# Mutating a nanobody against 5-formyltetrahydrofolate cyclo-ligase

The starting design is a 122-residue nanobody (VHH) modelled against 5-formyltetrahydrofolate cyclo-ligase from Gammaproteobacteria. All structures and binding effects here come from computation rather than experiment.

Target: MTASERKEEQRRELIRRRLALDEGQRERADAAISGAVRRLVDELDFGIIAGFVAHRGEPDLSAALSWLDEEDRAVLLPVVRDLDMHFRRWRPDAAMKANRFGIPEPVGSEGFAPAQIDLVLMPLVGFAADGARLGMGAGFYDRAFAFRHGRPDDLPRLVGVAYAVQEAESLPVDDWDVPLDGIITEQGLRWFE

Starting nanobody: EVQLQASGGGFVQPGGSLRLSCAASGSIFSAKIMGWFRQAPGKEREFVSAIYRSWGGFSYYADSVKGRFTISRDNSKNTVYLQMNSLRAEDTATYYCAPGYGVDDVSDYIYWGQGTQVTVSS

Folding the sequences together gives this model.
Amino acid sequence: MTASERKEEQRRELIRRRLALDEGQRERADAAISGAVRRLVDELDFGIIAGFVAHRGEPDLSAALSWLDEEDRAVLLPVVRDLDMHFRRWRPDAAMKANRFGIPEPVGSEGFAPAQIDLVLMPLVGFAADGARLGMGAGFYDRAFAFRHGRPDDLPRLVGVAYAVQEAESLPVDDWDVPLDGIITEQGLRWFE
Amino acid sequence: EVQLQASGGGFVQPGGSLRLSCAASGSIFSAKIMGWFRQAPGKEREFVSAIYRSWGGFSYYADSVKGRFTISRDNSKNTVYLQMNSLRAEDTATYYCAPGYGVDDVSDYIYWGQGTQVTVSS
Repeated sequence: MTASERKEEQRRELIRRRLALDEGQRERADAAISGAVRRLVDELDFGIIAGFVAHRGEPDLSAALSWLDEEDRAVLLPVVRDLDMHFRRWRPDAAMKANRFGIPEPVGSEGFAPAQIDLVLMPLVGFAADGARLGMGAGFYDRAFAFRHGRPDDLPRLVGVAYAVQEAESLPVDDWDVPLDGIITEQGLRWFE
Repeated sequence: EVQLQASGGGFVQPGGSLRLSCAASGSIFSAKIMGWFRQAPGKEREFVSAIYRSWGGFSYYADSVKGRFTISRDNSKNTVYLQMNSLRAEDTATYYCAPGYGVDDVSDYIYWGQGTQVTVSS
């Protein structure tokens, strides 16, 4: 089995675990995750935060992101063009349009460069204790934040957001993969070395 | 446990209108996406429309219903509505609602209630 085939098998299993959570588990986990996000942003006084719209059973950040906007923080969502990822300001009343993946994106609002962001909340399929992450395989975050490679203390902070069941014992890592600085689950925030 | 009740179906002439509703009841329920699907006899269940709980109620429509159907949501009542205008014979089906984590893929929806029959005939 090739390395690519092993990654795809791991994706399927981790997505299955994520989708197996019942609604009560998800609701409680999403609330805990939202609380951890709000606490992280408040404690470190981050001003510009990129989130995401939940897709295929990912944690729902909408409550946390709305709260951050009410607290006068700049909240951003991804905008995809071809293979590139950009970021635009989002507010609860923002005009939105689905991209080619069916994911809503803000339209007409202010754009921000990746280097301007203080905190990036990243979706993922799986993560490991060493900070490895497994995404959907399109590499959007890896390309957008490649400048962070080799600069572990720089901004933006790259923090994955996932359910605890998405932790794997190990994950394959490629040279171009941008590692996580930390992870938020319903069990709280964990920073990686 | 979450229970889903779709209602508002009935008989209508072509060009007519119906409003379907889908109420969630039971235990804790917080669906990120609520979808409407339909199934005609002998056919597979097909996507009709979906709406986010958040994100301004961002909504999706199958091409066959765009411009004729409008989905809406009242989060305080855990209820989703489907306003169906300009109904056609091909809209005849049992309509189902479900909470889900995707948009138009049946496999991304996790609970299915009883459907409500919509019959459009001259």

Numbering is sequential along each chain, with no antibody scheme applied.

In CDR2, Trp55 lies against the target's Val53, Ser62, Leu65, Leu77 and Trp90, while Tyr52 and Phe58 flank the target's Pro104. Framework Tyr60 hydrogen-bonds to the backbone of target Gly102. CDR1 and CDR3 face a more charged surface, including the target's Glu23, Arg26 and Glu27 and its loop from Ala54 to Asp60.

Each variant is made from, and compared with, the best design so far, called the parent.

## G56N

G56N, in CDR2, is predicted to leave the stability of the complex about the same. Glycine only grazes the target's Pro92, and so does asparagine. A small polar side chain seems to fit here without adding anything, so Gly56 stays.

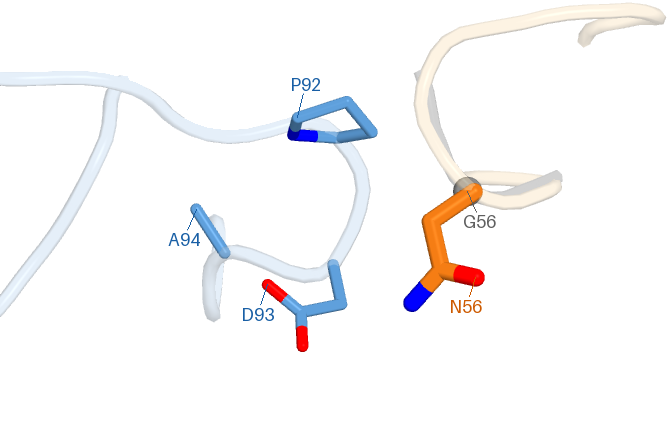
G56N near target Pro92, Asp93 and Ala94, with the old side chain in gray, the new one in orange and target residues in blue. Throughout, dashed lines are the polar contacts of just the one model drawn; the description keeps to bonds found in a majority of the models.

## F58V

The prediction for F58V, also in CDR2, is essentially unchanged stability. Phenylalanine rests on the target's Met96, Lys97, Ala98 and Pro104, and valine keeps all but Lys97. The nanobody's Ser54 loses its hydrogen bond to target Ser62, but its Trp55 and Tyr60 pick up packing around the smaller residue, which may compensate. The parent keeps Phe58.

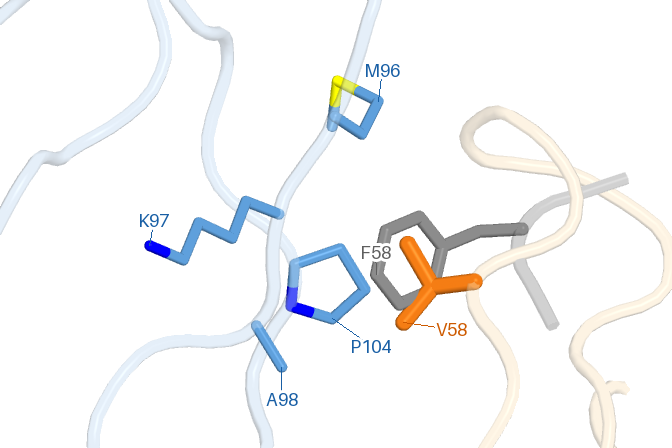
F58V beside target Met96, Lys97, Ala98 and Pro104.

## F29S, Y52W and G56Y

Together, F29S in CDR1 and Y52W and G56Y in CDR2 are predicted to destabilize the complex severely. In the parent, Phe29 has no consistent target contact, Tyr52 lies on the target's Val53 and Pro104, and Gly56 skims its Pro92. The variant has no reliable pose to inspect. Two larger rings might crowd CDR2, but no single mutation can be blamed, and the set is dropped.

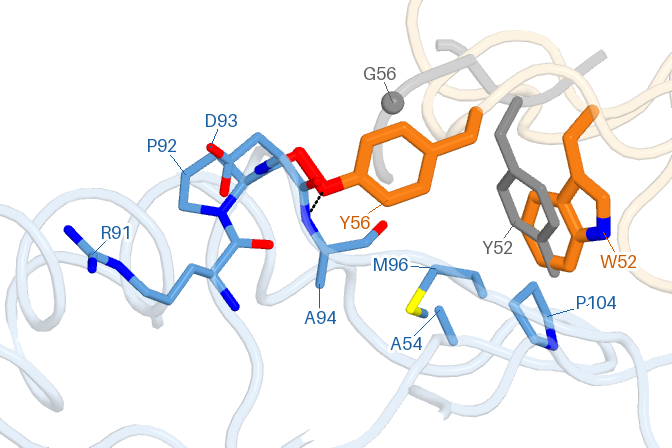
Y52W and G56Y, with target residues including Ala54, Pro92, Met96 and Pro104.

## W55L

W55L alone is predicted to destabilize the complex greatly. Tryptophan spans the largely hydrophobic patch around the target's Val53, Leu65, Leu77 and Trp90, and with leucine the nanobody cannot be placed with confidence. Leucine is hydrophobic too, so the size and flat shape of the indole probably matter. Trp55 is retained.

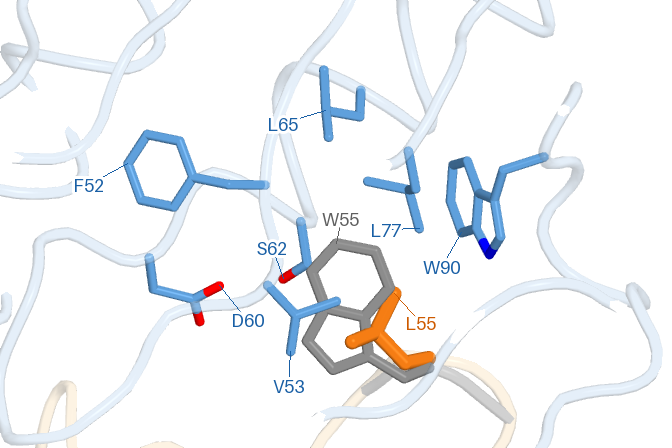
W55L laid onto the parent's pose, among target Val53, Ser62, Leu65, Leu77 and Trp90.

## Y52W

On its own, Y52W is predicted to stabilize the complex. Tryptophan keeps tyrosine's contact with target Pro104 but gives up Val53. The nanobody's Tyr60 trades its hydrogen bond to target Gly102 for packing on Ala98, and its Val103 now meets Gly102. A broader ring may suit the proline, though these exchanges do not clearly explain the gain.

This becomes the parent. It also suggests that Y52W alone was not the problem in the triple mutant.

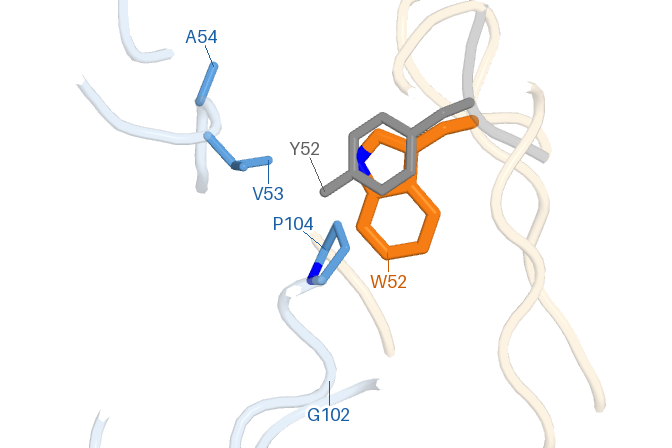
Y52W near target Val53, Ala54, Gly102 and Pro104.

## S27T

With S27T in CDR1, predicted stability hardly moves. Serine and threonine both just brush the target's Glu23, so the extra methyl apparently finds little to do. Ser27 stays.

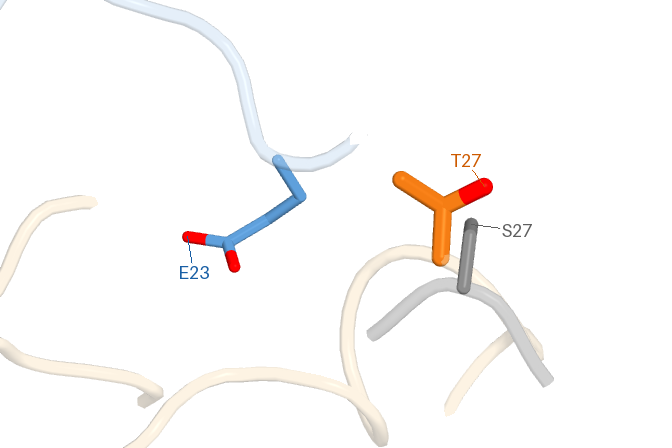
S27T next to target Glu23.

## K32N

K32N, further along CDR1, is also predicted to make no real difference to stability. In this parent, lysine forms salt bridges with the target's Glu23 and Asp30 and lies against Asp60. Asparagine makes only glancing contact with target Ala54, Glu58 and Asp60, and the nanobody's Tyr101 loses its hydrogen bond to target Arg26.

The salt bridges therefore seem worth little overall, perhaps because pairing charges means stripping water from them. The mutation is not kept.

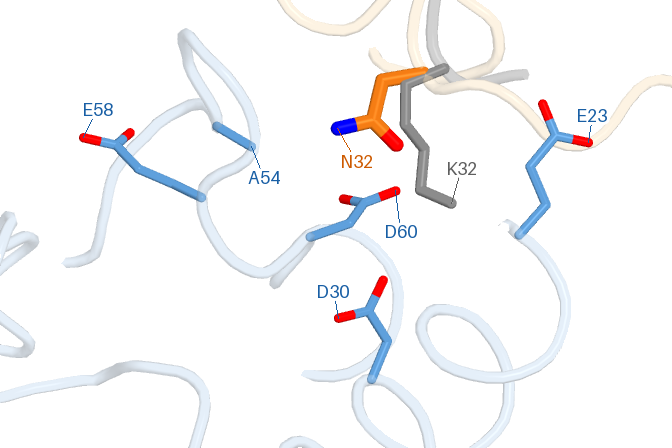
K32N among target Glu23, Asp30, Ala54, Glu58 and Asp60.

## K32Y

K32Y is predicted to stabilize the complex. In place of lysine's salt bridges, tyrosine packs against the target's Ala54, Gly57 and Asp60 and hydrogen-bonds to the backbone of Gly57 and Glu58. A rigid ring with a polar tip plausibly suits a loop that offers both a packing surface and exposed backbone.

Other nanobody residues adjust. Arg53 gains a salt bridge to target Asp60, and Ile110 and Tyr111 engage target Glu23. Meanwhile Tyr101 lets go of target Leu19 and Glu23, and Ser30 loses a hydrogen bond to target Glu27. Tyr32 is carried forward.

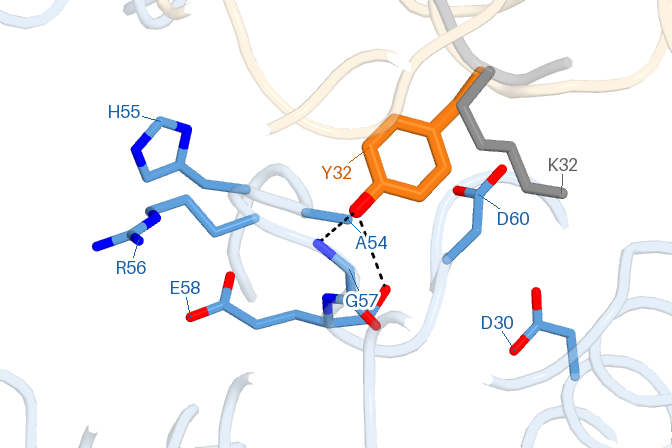
K32Y with target Asp30 and loop residues from Ala54 to Asp60.

## F29K, W52Y and D104Y

Combining F29K, the reversion W52Y and D104Y in CDR3 is predicted to stabilize the complex further. Lys29 lies against target Glu27, where phenylalanine had no lasting contact, and its charge may suit that acidic spot. Tyr52 regains target Val53 alongside Pro104. Neither aspartate nor tyrosine at 104 touches the target consistently.

Elsewhere in the nanobody, Ser27 hydrogen-bonds to target Glu27, Ser30 meets target Arg26, and Tyr60 recovers its bond to target Gly102. The packing that Tyr60 and Val103 gained with Trp52 disappears, as does Asp108's salt bridge to target Arg56. All three mutations enter the parent, with no way to divide the credit.

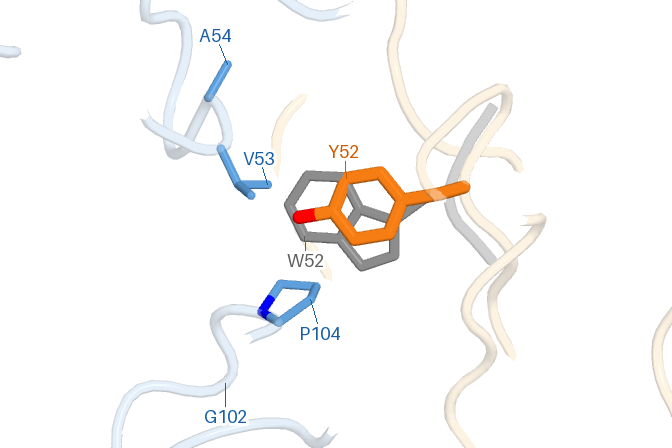
W52Y near target Val53, Ala54, Gly102 and Pro104.

## Y32T

Y32T is predicted to destabilize the complex. In this parent, tyrosine covers the target's Ala54, His55, Gly57 and Asp60, whereas threonine touches only Asp60 and makes neither backbone hydrogen bond. It has a hydroxyl but presumably lacks the reach. The nanobody's Asp108 regains its salt bridge to target Arg56, yet the balance favors keeping Tyr32.

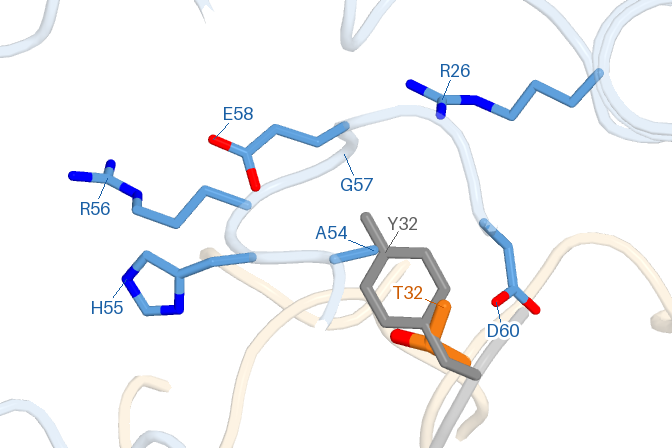
Y32T beside target Arg26 and loop residues from Ala54 to Asp60.

## S54F

For S54F in CDR2, the prediction is a less stable complex. Serine hydrogen-bonds to the target's Ser62, while phenylalanine packs against Ser62 and Trp90. The new packing apparently does not repay the lost bond or the cost of fitting a ring there, so Ser54 remains.

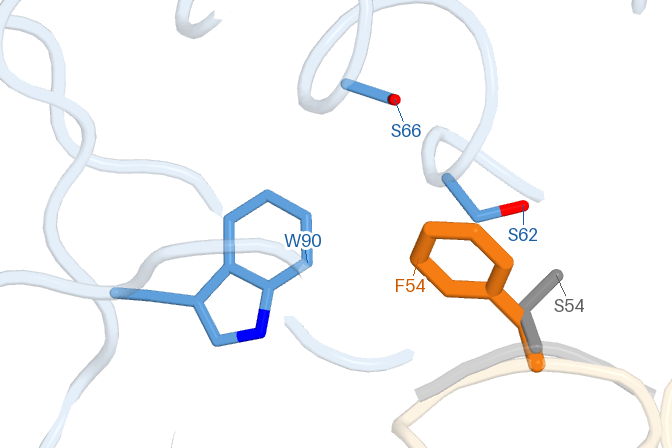
S54F near target Ser62, Ser66 and Trp90.

## Y101Q

Y101Q, in CDR3, is predicted to destabilize the complex. Glutamine preserves the backbone-to-backbone hydrogen bond with target Arg56 and the contact with Gly57, but loses both the packing and the hydrogen bond with Arg26. Aromatic rings sit well against arginine, which probably accounts for the preference. Despite a new bond from the nanobody's Ser30 to target Glu23, the variant is set aside.

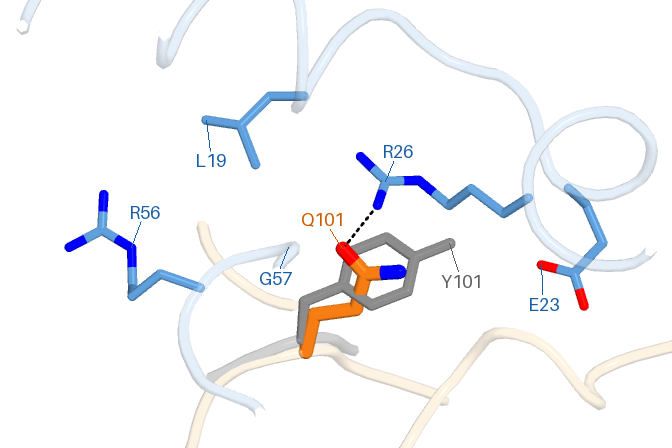
Y101Q with target Leu19, Glu23, Arg26, Arg56 and Gly57.

## Y111D

Y111D, at the end of CDR3, is likewise expected to destabilize the complex. Tyrosine rests on the target's Glu23 and hydrogen-bonds to it. Aspartate makes no persistent contact, probably because it is both shorter and repelled by the glutamate. The nanobody's Ser27, Ser30 and Tyr101 also lose interactions with the same target helix. Tyr111 stays.

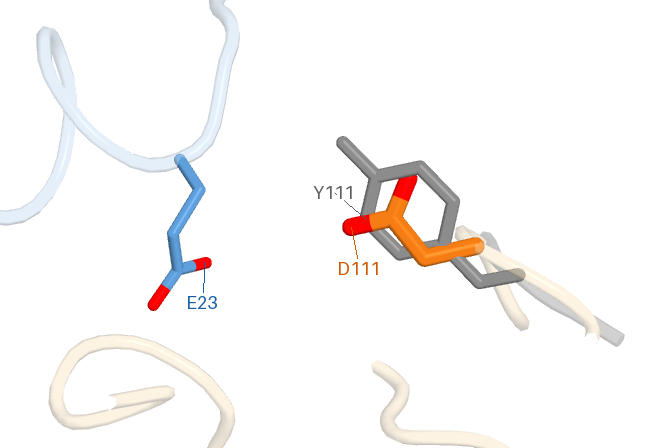
Y111D next to target Glu23.

## Y32R

Y32R is predicted to destabilize the complex sharply. Arginine forms a salt bridge with the target's Asp30 and hydrogen-bonds to Tyr163 and the Glu58 backbone. However, it gives up tyrosine's loop packing and brings a positive charge close to target Arg26. The pose shifts, and the nanobody's Ser27, Lys29 and Ser30 lose contacts with target Glu27 or Glu23.

The starting lysine also sat near Arg26, so repulsion is probably only part of the explanation. The parent keeps Tyr32.

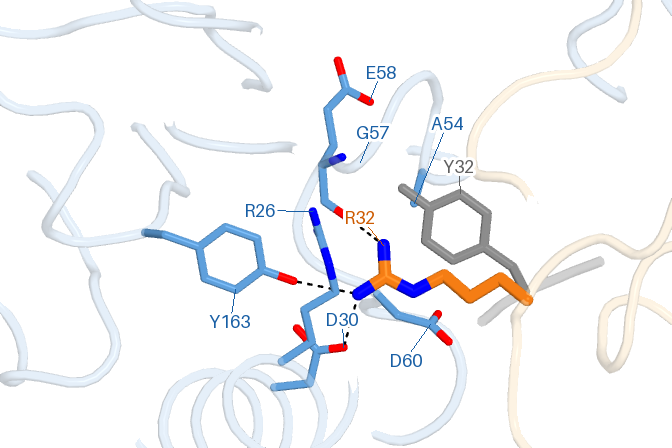
Y32R among target Arg26, Asp30, Gly57, Glu58, Asp60 and Tyr163.

## G56L

A large destabilization of the complex is predicted for G56L. Where glycine grazed target Pro92, leucine packs on Val53 and Pro104. The nanobody's Ser30 and Tyr101 each gain a contact, but its Ser54 loses the bond to target Ser62, and its Ile110 and Tyr111 lose interactions with target Glu23.

Since asparagine was tolerated in an earlier parent, leucine may intrude on space used by neighboring CDR2 residues, or disfavor a turn that glycine and asparagine adopt more easily. Gly56 stays.

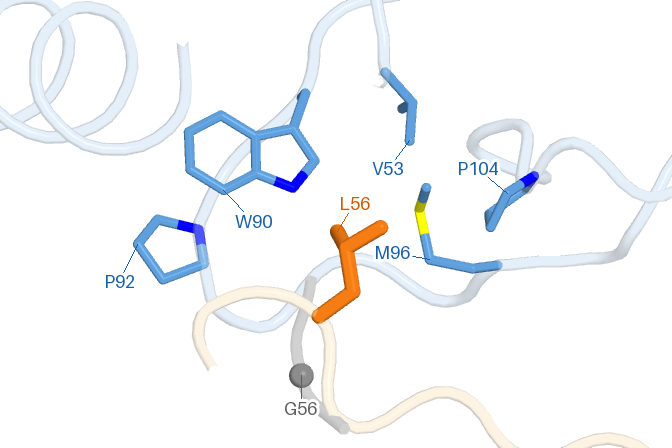
G56L near target Val53, Trp90, Pro92, Met96 and Pro104.

## The resulting design

The best design overall is the variant made with F29K, W52Y and D104Y. With position 52 back to tyrosine, it differs from the start by F29K, K32Y and D104Y. Its complex is predicted to be far more stable than the starting one, and the interface is modelled with confidence.

Final nanobody: EVQLQASGGGFVQPGGSLRLSCAASGSIKSAYIMGWFRQAPGKEREFVSAIYRSWGGFSYYADSVKGRFTISRDNSKNTVYLQMNSLRAEDTATYYCAPGYGVYDVSDYIYWGQGTQVTVSS

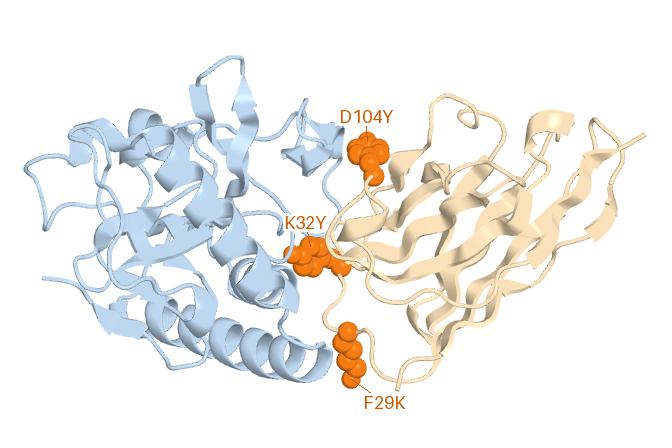
The final complex, with the target in pale blue, the nanobody in pale orange and side chains that differ from the start as orange spheres.

## What this target wants from a binder

The predictions favor aromatic side chains at four nanobody positions. Trp55 covers the target's hydrophobic patch around Leu65, Leu77 and Trp90. Tyr32 packs along the target's Ala54 to Asp60 loop and bonds to its backbone. Tyr101 and Tyr111 combine packing with hydrogen bonding at target Arg26 and Glu23, respectively.

Around those, the predictions favor a small hydrogen-bonding residue at nanobody position 54 and glycine at 56, where asparagine is tolerated. Near the target's Pro104 there is more latitude, with tyrosine or tryptophan at 52 and phenylalanine or valine at 58. Lys29 and Tyr104 are supported only as part of a combination.

The changes to avoid are shrinking the four key rings, adding hydrophobic bulk at 54 or 56, and placing arginine at 32 or aspartate at 111. Although much of this target surface is charged, the modelled gain at position 32 comes from a tyrosine that fits the loop rather than from pairing charges.